The target was a DUF3795 domain-containing protein.

Target sequence: MSIKEIGCCGAYCKTCKPFNTGNCKGCKPGYDTGERDLSKARCKIKVCCIEKGCDSCADCPEIKNCSVLSEFYGKNGYKYGKYRQATEFIRQKGYDEFLKIADNWTNAYGKYK

Starting nanobody, numbered sequentially rather than by an antibody scheme: EVQLVESGGRLVRTGGSLRLSCAASGFTLSDYYMGWFRQAPGKEREVVAAIYKTGRYIWHADFVKGRFTISRDNAKNTVYLQMNSLKPEDTAVYYCAASKVGTFEYPVNYWGQGTQVTVSS

Predicted starting complex, target first:
Amino acid sequence: MSIKEIGCCGAYCKTCKPFNTGNCKGCKPGYDTGERDLSKARCKIKVCCIEKGCDSCADCPEIKNCSVLSEFYGKNGYKYGKYRQATEFIRQKGYDEFLKIADNWTNAYGKYK
Amino acid sequence: EVQLVESGGRLVRTGGSLRLSCAASGFTLSDYYMGWFRQAPGKEREVVAAIYKTGRYIWHADFVKGRFTISRDNAKNTVYLQMNSLKPEDTAVYYCAASKVGTFEYPVNYWGQGTQVTVSS
């Protein structure tokens, strides 16, 4: 179980099918080693989060006023609301409780018991 | 045993400066988001400044921006708050806090006992 397997937006890479099949390099891997170049990343959330040294957007004091994140969570699609739910859960219950739940998922998101 | 111990609070005149220290023992500061909070009598505790695990990103509340600066020295396991241009409304007990979640909405893992800052006119 590792915080590093949580995407900056709240997606859980450990249980994410595109990540586990090699169709996605993941949110965080390779940036701490220099293997990937953050200046070339297309995700604004990842860039902001990693530059600030946050483990995810759940750590950002500006989260409630962040237009980039609110626009992302407002996209059409079931998963975006689940990513919002993940960062809200982490903000209130912490990373350890999130990881205990998310490790049982079969997608980058899931149910909370 | 885990402790956060604040020091440096005292009486200063309006316009004065003061530096607070928060010494941590029993854990490594670089594993936590560190913050300074303050609480005036009869008011809710409010976050003043935060410093992220790496020390690169620093956040200050708008009411202290330009006057207060948070910093840290990981080798000494200590966090600082440099307070300049002090005003009477800065009078409060100042608390150091450590949390695994940077917004501090999750219950703070460790609190200090507080240090009193009093700013006279």
């Amino acid at each position: 179980m590792s915080i590093k397997e949580i995407g900056c937006c709240g997606a859980y890479c450990k249980t994410c099918k595109p990540f586990n099949t090699g169709n996605c390099k993941g949110c965080k891997p390779g940036y701490d080693t220099g293997e990937r170049d953050l200046s070339k990343a297309r995700c604004k959330i990842k860039v902001c989060c990693i530059e600030k040294g946050c483990d995810s957007c759940a750590d950002c004091p500006e989260i409630k006023n962040c237009s980039v994140l609110s626009e992302f969570y407002g996209k059409n699609g079931y998963k975006y609301g689940k990513y919002r739910q993940a960062t809200e859960f982490i903000r209130q219950k912490g990373y350890d409780e999130f990881l205990k739940i998310a490790d049982n998922w079969t997608n980058a998101y899931g149910k909370y018991k | 045993e885990v402790q956060l111990v604040e020091s440096g609070g005292r009486l200063v005149r309006t316009g004065g400066s003061l530096r607070l220290s928060c010494a941590a023992s029993g854990f490594t500061l670089s594993d936590y988001y560190m913050g300074w909070f303050r609480q005036a009598p009869g008011k809710e505790r409010e976050v003043v400044a935060a410093i992220y695990k790496t020390g690169r990103y620093i956040w200050h509340a708008d009411f202290v921006k330009g006057r207060f600066t948070i910093s840290r020295d990981n080798a000494k396991n200590t966090v600082y708050l440099q307070m300049n241009s002090l005003k009477p409304e800065d009078t409060a007990v100042y608390y150091c806090a450590a949390s695994k979640v940077g917004t501090f909405e999750y219950p703070v893992n460790y609190w200090g006992q507080g240090t009193q800052v009093t700013v006279s006119s």

All structures and binding changes described here were predicted by computation, not observed in experiments.

## Variant 1: Tyr57 to Arg

The prediction placed Tyr57 to Arg below its parent, the starting design. In the parent, this CDR2 tyrosine lay against the target's Lys52. Arginine may have been a poor neighbour for another positive charge, but the variant could not be positioned reliably enough to tell.

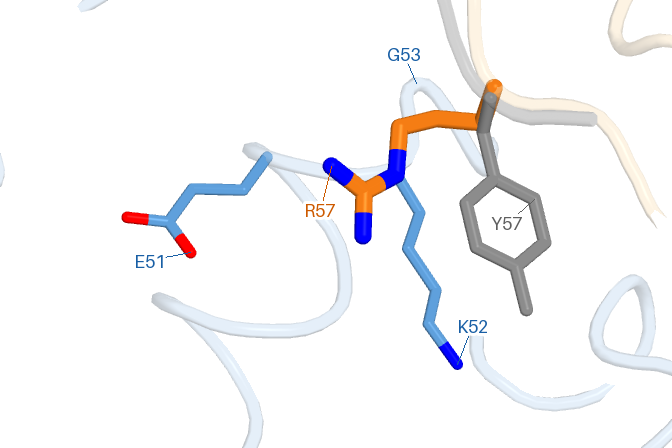
Tyr57 to Arg laid onto the parent's pose, with the old side chain gray, the new one orange, and target Glu51, Lys52 and Gly53 blue. Dashes in these pictures mark polar contacts in a single prediction; the text counts only contacts that most of the models share.

## Variant 2: Tyr33 to His

With Tyr33 to His, predicted affinity for the target decreased. The CDR1 tyrosine had hydrogen-bonded to target Asp55 and Asp59 and rested against the latter. The shorter histidine may not have replaced those bonds in this parent, though its placement was uncertain.

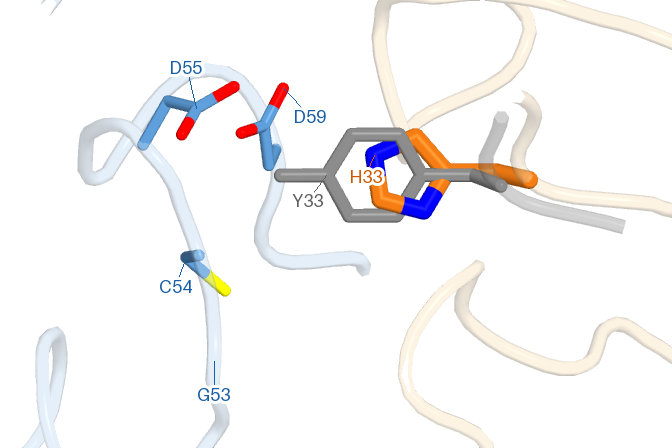
Tyr33 to His, with target Gly53, Cys54, Asp55 and Asp59.

## Variant 3: Lys100 to Tyr

For Lys100 to Tyr, the model expected binding to fall. This CDR3 lysine had only grazed target Asp59 and Tyr95, and the variant gave no dependable structure, so the contacts did not explain the loss.

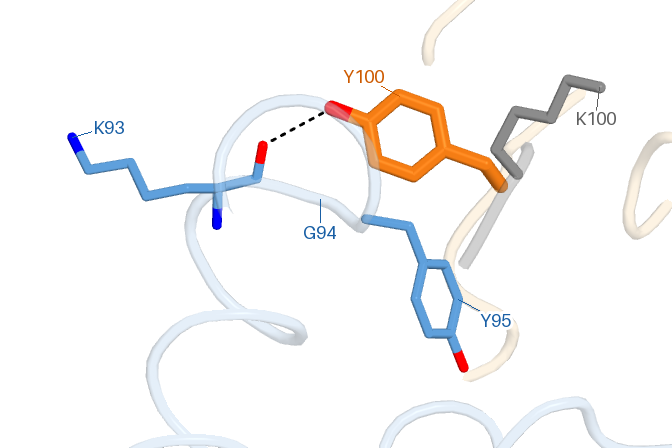
Lys100 to Tyr, with target Lys93, Gly94 and Tyr95.

## Variant 4: Pro107 to Ile

Pro107 to Ile, applied to the starting design, yielded a tighter predicted binder. Proline had scarcely reached target Gln92, whereas isoleucine packed against both Gln92 and Lys93, probably because its branched side chain could cover their hydrocarbon portions.

Its CDR3 neighbours adjusted. Tyr106 gained packing against target Arg91 but lost its backbone hydrogen bond there and its contact with target Lys93, while binder Glu105 stopped packing against Arg91. This variant became the parent.

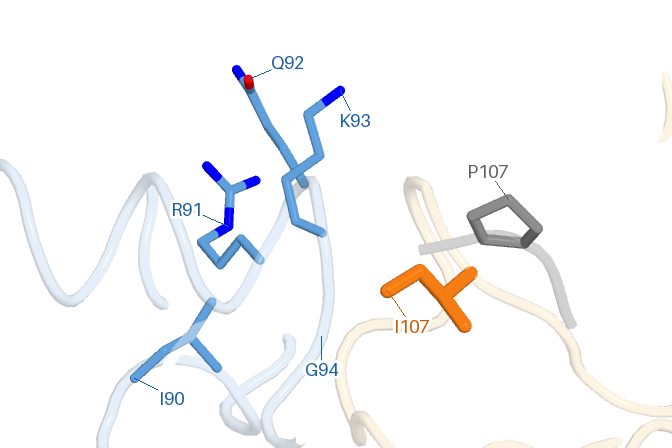
Pro107 to Ile, with the target stretch from Ile90 through Gly94.

## Variant 5: Tyr52 to Leu and Thr103 to Asn

On this prediction, Tyr52 to Leu with Thr103 to Asn made binding stronger. In CDR2, leucine kept the tyrosine's contacts with target Lys52 and Cys54 but not Pro61. In CDR3, asparagine preserved the backbone hydrogen bond to target Asp59 and the packing against Asp59 and Cys60, and added a hydrogen bond to the Cys60 backbone.

The longer reach of an amide was a plausible source of the gain, but this variant alone could not separate the mutations. Both were carried forward.

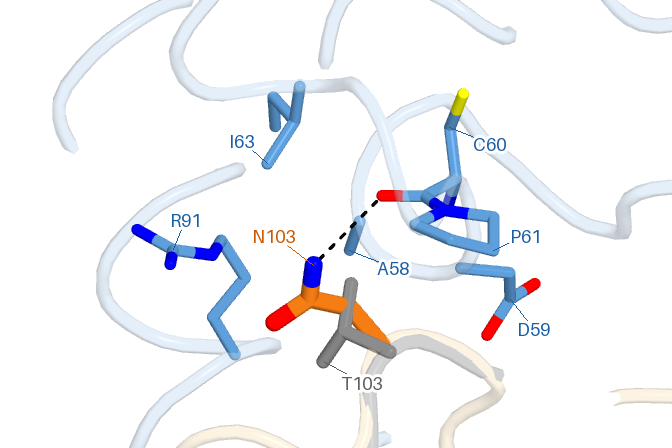
Thr103 to Asn, with target Asp59, Cys60, Pro61 and Arg91.

## Variant 6: Val101 to Ile and Tyr106 to Pro

The variant with Val101 to Ile and Tyr106 to Pro was expected to bind far less tightly than the parent. Valine had sat against target Tyr95, and tyrosine against target Arg91 and Gln92. No reliable complex emerged. Proline may have distorted CDR3 as well as removing a ring, or isoleucine may have crowded its site.

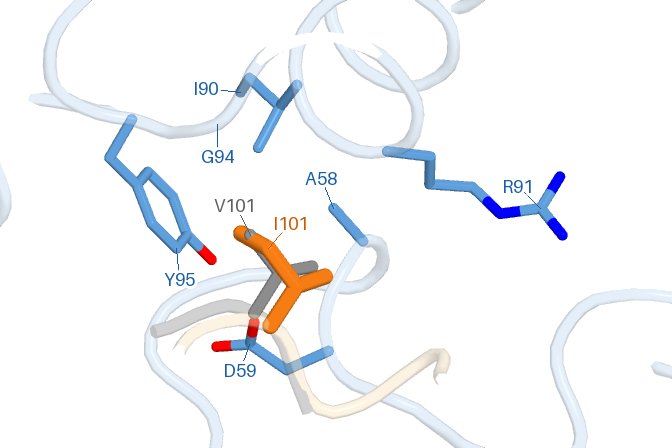
Val101 to Ile, with target Ala58, Asp59, Ile90 and Tyr95.

## Variant 7: Val101 to Phe and Gly102 to Lys

Modelling placed Val101 to Phe with Gly102 to Lys far below the parent. There, valine had contacted target Tyr95 and the glycine backbone had hydrogen-bonded to target Asp59. The new arrangement was unresolved, but a loop lying so close to the target may have lacked room for the larger side chains.

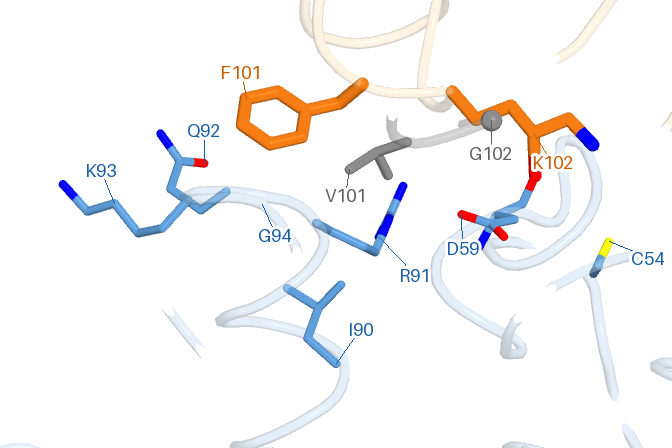
Val101 to Phe and Gly102 to Lys, with target Cys54, Asp59 and Ile90 through Gly94.

## Variant 8: Trp59 to Met

The computed affinity of the Trp59 to Met variant decreased. The CDR2 tryptophan had covered target Pro61 and Glu62, while methionine reached only Pro61. Binder Tyr57 gained a hydrogen bond to target Glu62, and binder Asn103 lost its packing against target Asp59. A broad ring seemed to suit this surface better than a flexible chain.

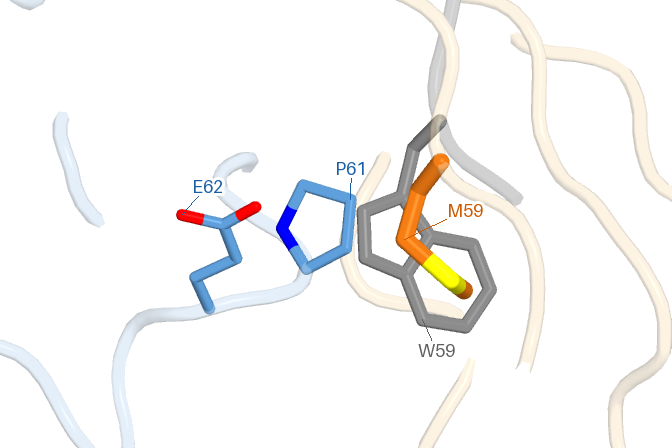
Trp59 to Met, with target Pro61 and Glu62.

## Variant 9: Leu52 to Tyr

For Leu52 to Tyr, the model expected binding to hold about level. Restoring tyrosine recovered the contact with target Pro61, alongside Lys52 and Cys54, to no clear benefit. This suggested that Thr103 to Asn had supplied the gain in variant 5. The parent kept leucine.

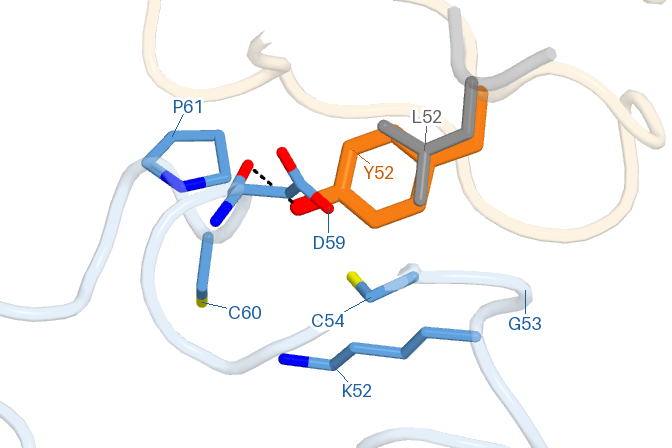
Leu52 to Tyr, with target Lys52, Cys54 and Pro61.

## Variant 10: Trp59 to Lys and Asn103 to Tyr

Trp59 to Lys and Asn103 to Tyr together yielded a far looser predicted binder. Lysine still lay against target Pro61 and Glu62 and formed a salt bridge with Glu62, which also gained a hydrogen bond from binder Tyr57. The new Tyr103 contacted Pro61 but lost asparagine's hydrogen bonds and packing at target Asp59 and Cys60. Losing these, the tryptophan ring or both apparently outweighed the new charge pair.

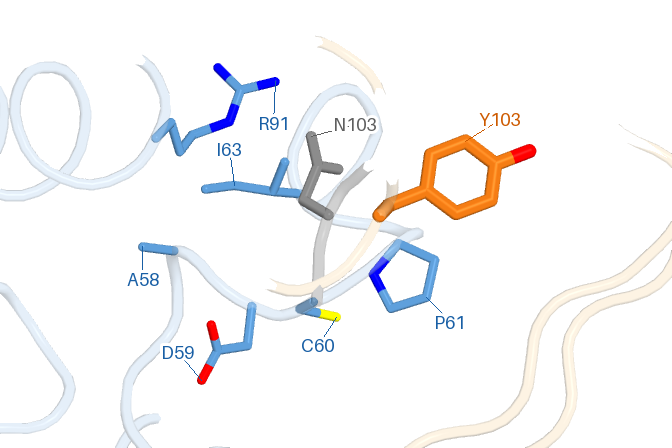
Asn103 to Tyr, with target Asp59, Cys60, Pro61 and Arg91.

## Variant 11: Tyr57 to Gln and Tyr106 to Asn

As modelled, Tyr57 to Gln with Tyr106 to Asn made binding much weaker. Tyr57 had leaned on target Lys52, and Tyr106 on target Arg91 and Gln92. Amides probably offered these long side chains less surface than rings did, although the complex was too uncertain to confirm it.

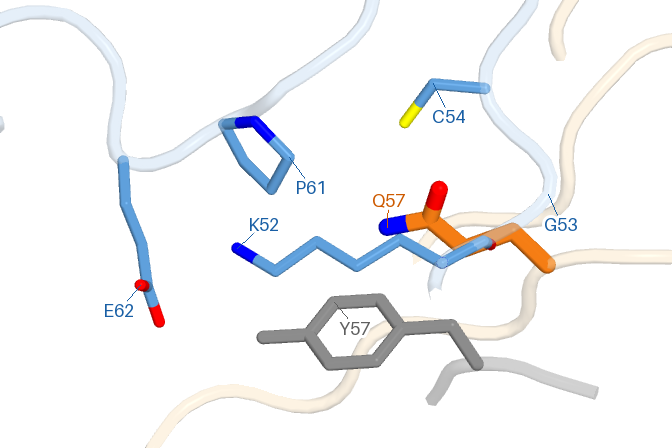
Tyr57 to Gln, with target Lys52, Pro61 and Glu62.

## Variant 12: Tyr33 to His

Made in the current parent, the Tyr33 to His variant was expected to bind more tightly. Histidine stayed against target Asp59 but gave up the hydrogen bonds to Asp55 and Asp59. In CDR2, Thr54 now met target Gly53, and Arg56 hydrogen-bonded to the backbone of target Ile50 and Glu51. Packing was lost between binder Leu52 and target Lys52, and between binder Asn103 and target Asp59.

The smaller ring may have let CDR2 settle differently. The same mutation had been unfavorable in variant 2, so its effect appeared to depend on the intervening changes at binder positions 52, 103 or 107. This variant became the parent.

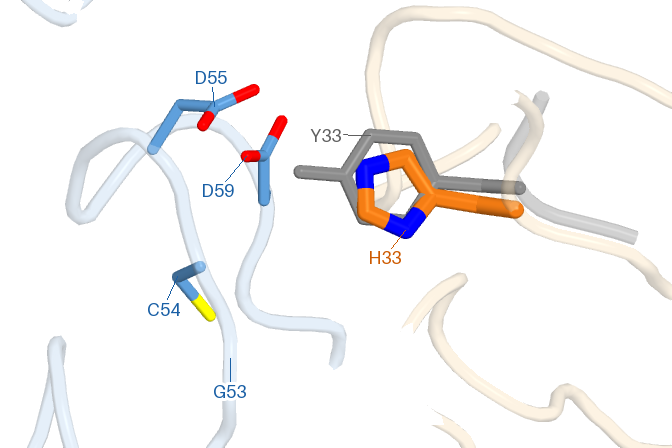
Tyr33 to His, with target Gly53, Cys54, Asp55 and Asp59.

## Variant 13: Arg56 to Tyr and Tyr57 to Trp

The prediction put Arg56 to Tyr with Tyr57 to Trp below the parent. Tyr56 merely brushed target Glu51 and Lys52, losing arginine's hydrogen bonds to the backbone of Ile50 and Glu51. Trp57 kept the contact with target Lys52 but lost Pro61. Arginine's long, hydrogen-donating side chain likely suited the end of this target helix, though either mutation could have contributed.

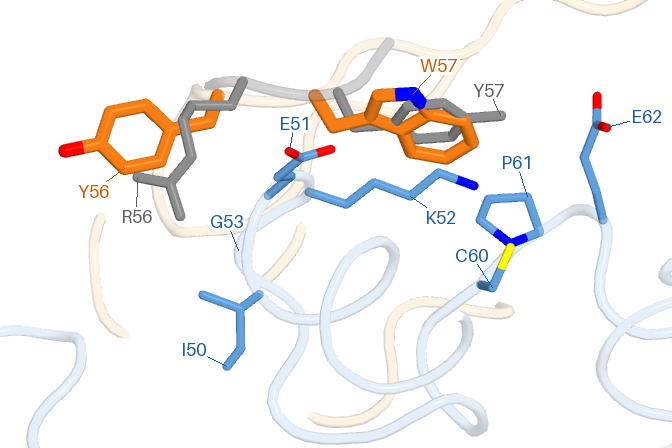
Arg56 to Tyr and Tyr57 to Trp, with target Ile50, Glu51, Lys52 and Pro61.

## Variant 14: Gly102 to Phe and Asn103 to Trp

For Gly102 to Phe with Asn103 to Trp, the model expected binding to fall steeply. In the parent, both residues had bonded to target Asp59 through their backbones, and asparagine also to target Cys60 and Arg91. The variant had no convincing placement, perhaps because bulky rings could not fit this closely held part of CDR3.

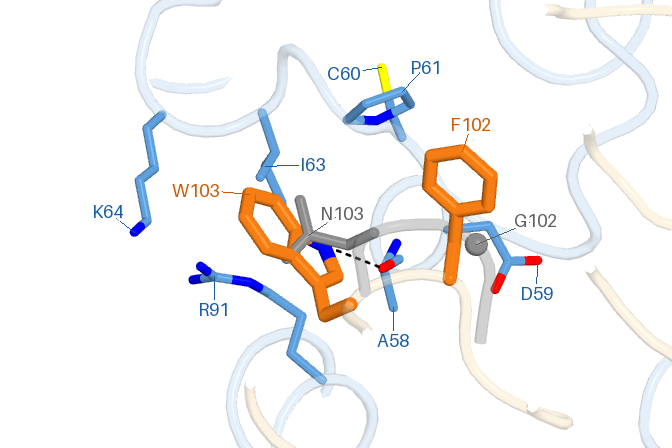
Gly102 to Phe and Asn103 to Trp, with target Asp59, Cys60, Pro61 and Arg91.

## Variant 15: Thr54 to Asn and Ile107 to Arg

Thr54 to Asn and Ile107 to Arg, applied together, yielded a looser binder in the model. Asn54 largely lost threonine's contact with target Gly53. Arg107 spread beyond isoleucine's footprint, lying along target Arg91 through Gly94 and bonding to the backbone of Gln92 and Lys93.

Binder Val101 gained packing against target Ala58, as did binder Asn103 against target Asp59, but Asn103 lost its hydrogen bond to target Arg91. The lost contacts, or extra positive charge beside target Arg91 and Lys93, may have outweighed the additions.

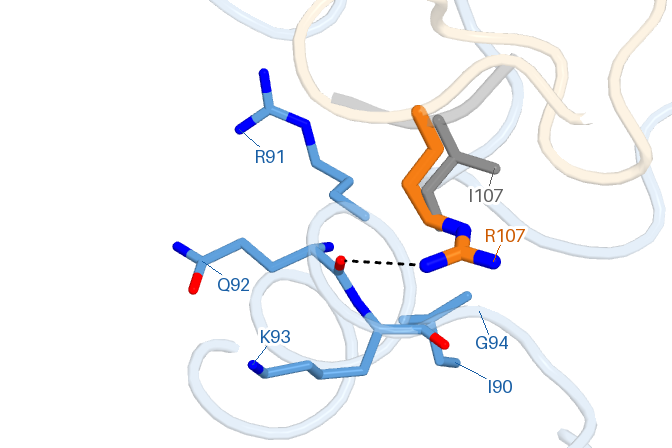
Ile107 to Arg, with target Ile90 through Gly94.

## Variant 16: Gly102 to Ala and Tyr106 to Glu

Gly102 to Ala combined with Tyr106 to Glu gave a much looser predicted binder. Glycine had bonded to target Asp59, and tyrosine had rested on target Arg91 and Gln92. Even a methyl group may have been too large at position 102, or glutamate may have been a poor substitute for the ring. No trustworthy structure was available to distinguish these explanations.

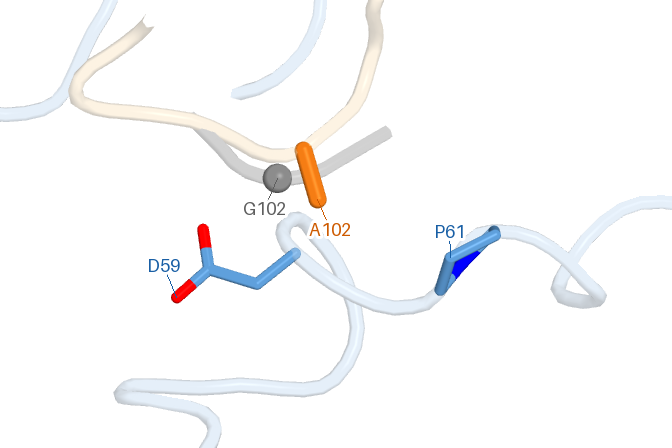
Gly102 to Ala, with target Asp59 and Pro61.

## Variant 17: His33 to Thr and Ala50 to Leu

On this prediction, His33 to Thr with Ala50 to Leu made binding far weaker. Threonine lost histidine's contact with target Asp59 and found no stable replacement. Leucine pressed against target Pro61, which alanine had hardly reached.

Binder Val101 gained contact with target Ala58, and Asn103 a bond to the target Arg91 backbone. However, binder Trp59 lost target Glu62, and both Gly102 and Asn103 lost their backbone bonds to target Asp59, suggesting that CDR3 had been displaced.

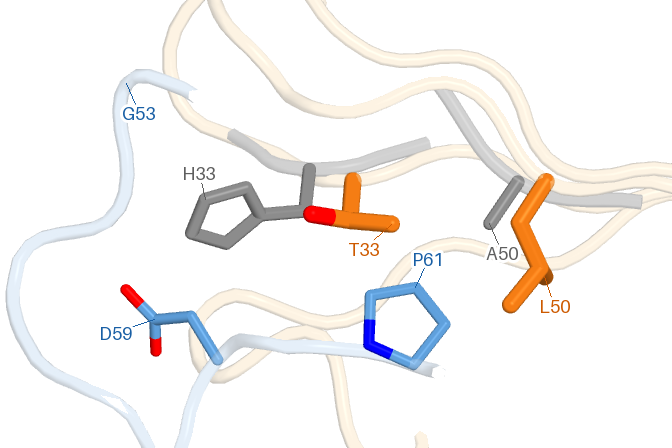
His33 to Thr and Ala50 to Leu, with target Gly53, Asp59 and Pro61.

## Variant 18: Val101 to Thr

The Val101 to Thr variant was expected to bind far less tightly than the parent. Threonine, similar in shape to valine, still touched target Tyr95, but binder Asn103 lost its hydrogen bonds to target Asp59, Cys60 and Arg91. A hydroxyl in place of a methyl group may have disturbed a nonpolar fit that held the loop in position.

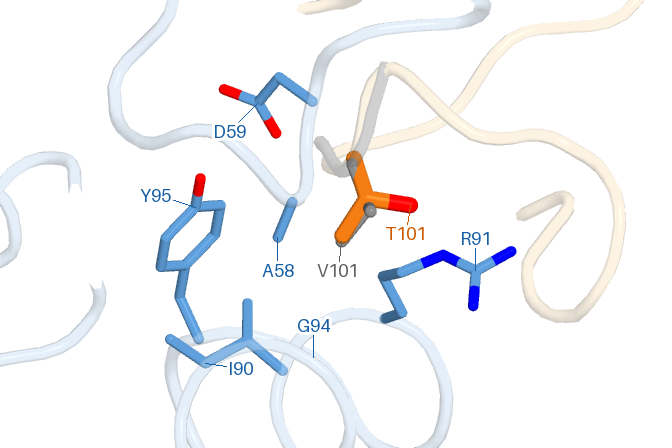
Val101 to Thr, with target Ala58, Asp59, Arg91 and Tyr95.

## Variant 19: Ala50 to Phe

Modelling placed Ala50 to Phe far below the parent. The ring turned alanine's marginal contact with target Pro61 into close packing. Binder Leu52 regained target Lys52, and binder Asn103 bonded to the target Arg91 backbone.

Meanwhile, binder Trp59 lost target Glu62, and Asn103 lost its bonds to the backbone of target Asp59 and Cys60. The resemblance to variant 17 suggested that bulk at position 50 pushed more valuable contacts apart.

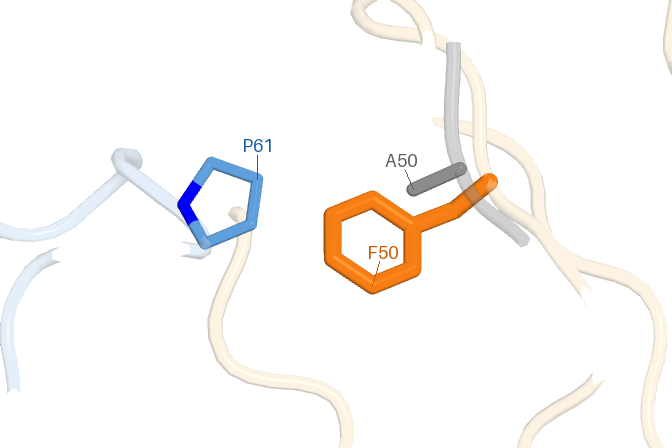
Ala50 to Phe, with target Pro61.

## What the predictions favored

The best design was variant 12, which carried Tyr33 to His, Tyr52 to Leu, Thr103 to Asn and Pro107 to Ile. It was predicted to bind far more tightly than the start, with a confidently modelled interface.

Final sequence: EVQLVESGGRLVRTGGSLRLSCAASGFTLSDYHMGWFRQAPGKEREVVAAILKTGRYIWHADFVKGRFTISRDNAKNTVYLQMNSLKPEDTAVYYCAASKVGNFEYIVNYWGQGTQVTVSS

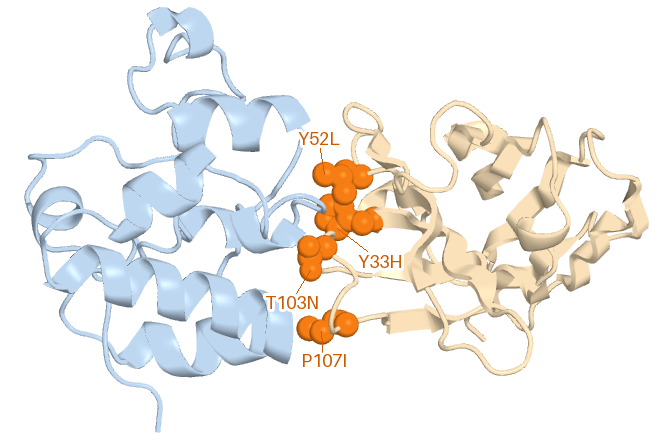
The final complex, with the target pale blue, the binder pale orange and side chains that differ from the start as orange spheres.

The predictions favored a CDR3 held closely against target Asp59 and Cys60, using glycine at binder position 102 and a hydrogen-bonding asparagine at 103. Beside them, the small, nonpolar Val101 met target Tyr95. Binder Tyr106 and Ile107 supplied aromatic and aliphatic surface for target Arg91 through Lys93.

In CDR2, the preferred residues were tryptophan at 59 over target Pro61 and Glu62, tyrosine at 57 against target Lys52, and a small alanine at 50. Leucine and tyrosine served about equally at 52. Binder Thr54 and Arg56 engaged the end of the target helix, though neither was varied alone. At CDR1 position 33, a ring against target Asp59 was favored, with histidine ahead of tyrosine only after other mutations. Salt bridges from binder Lys53 to target Asp55, and from binder Glu105 to target Lys64 and Arg91, were present but untested.

The predictions argued against bulk at binder positions 50, 102 and 103, polarity at 101, and removing the rings at 57, 59 and 106, although the evidence for 102, 103 and 106 came from paired mutations. Above all, they disfavored new contacts that came at the cost of CDR3's hydrogen bonds to target Asp59 and Cys60.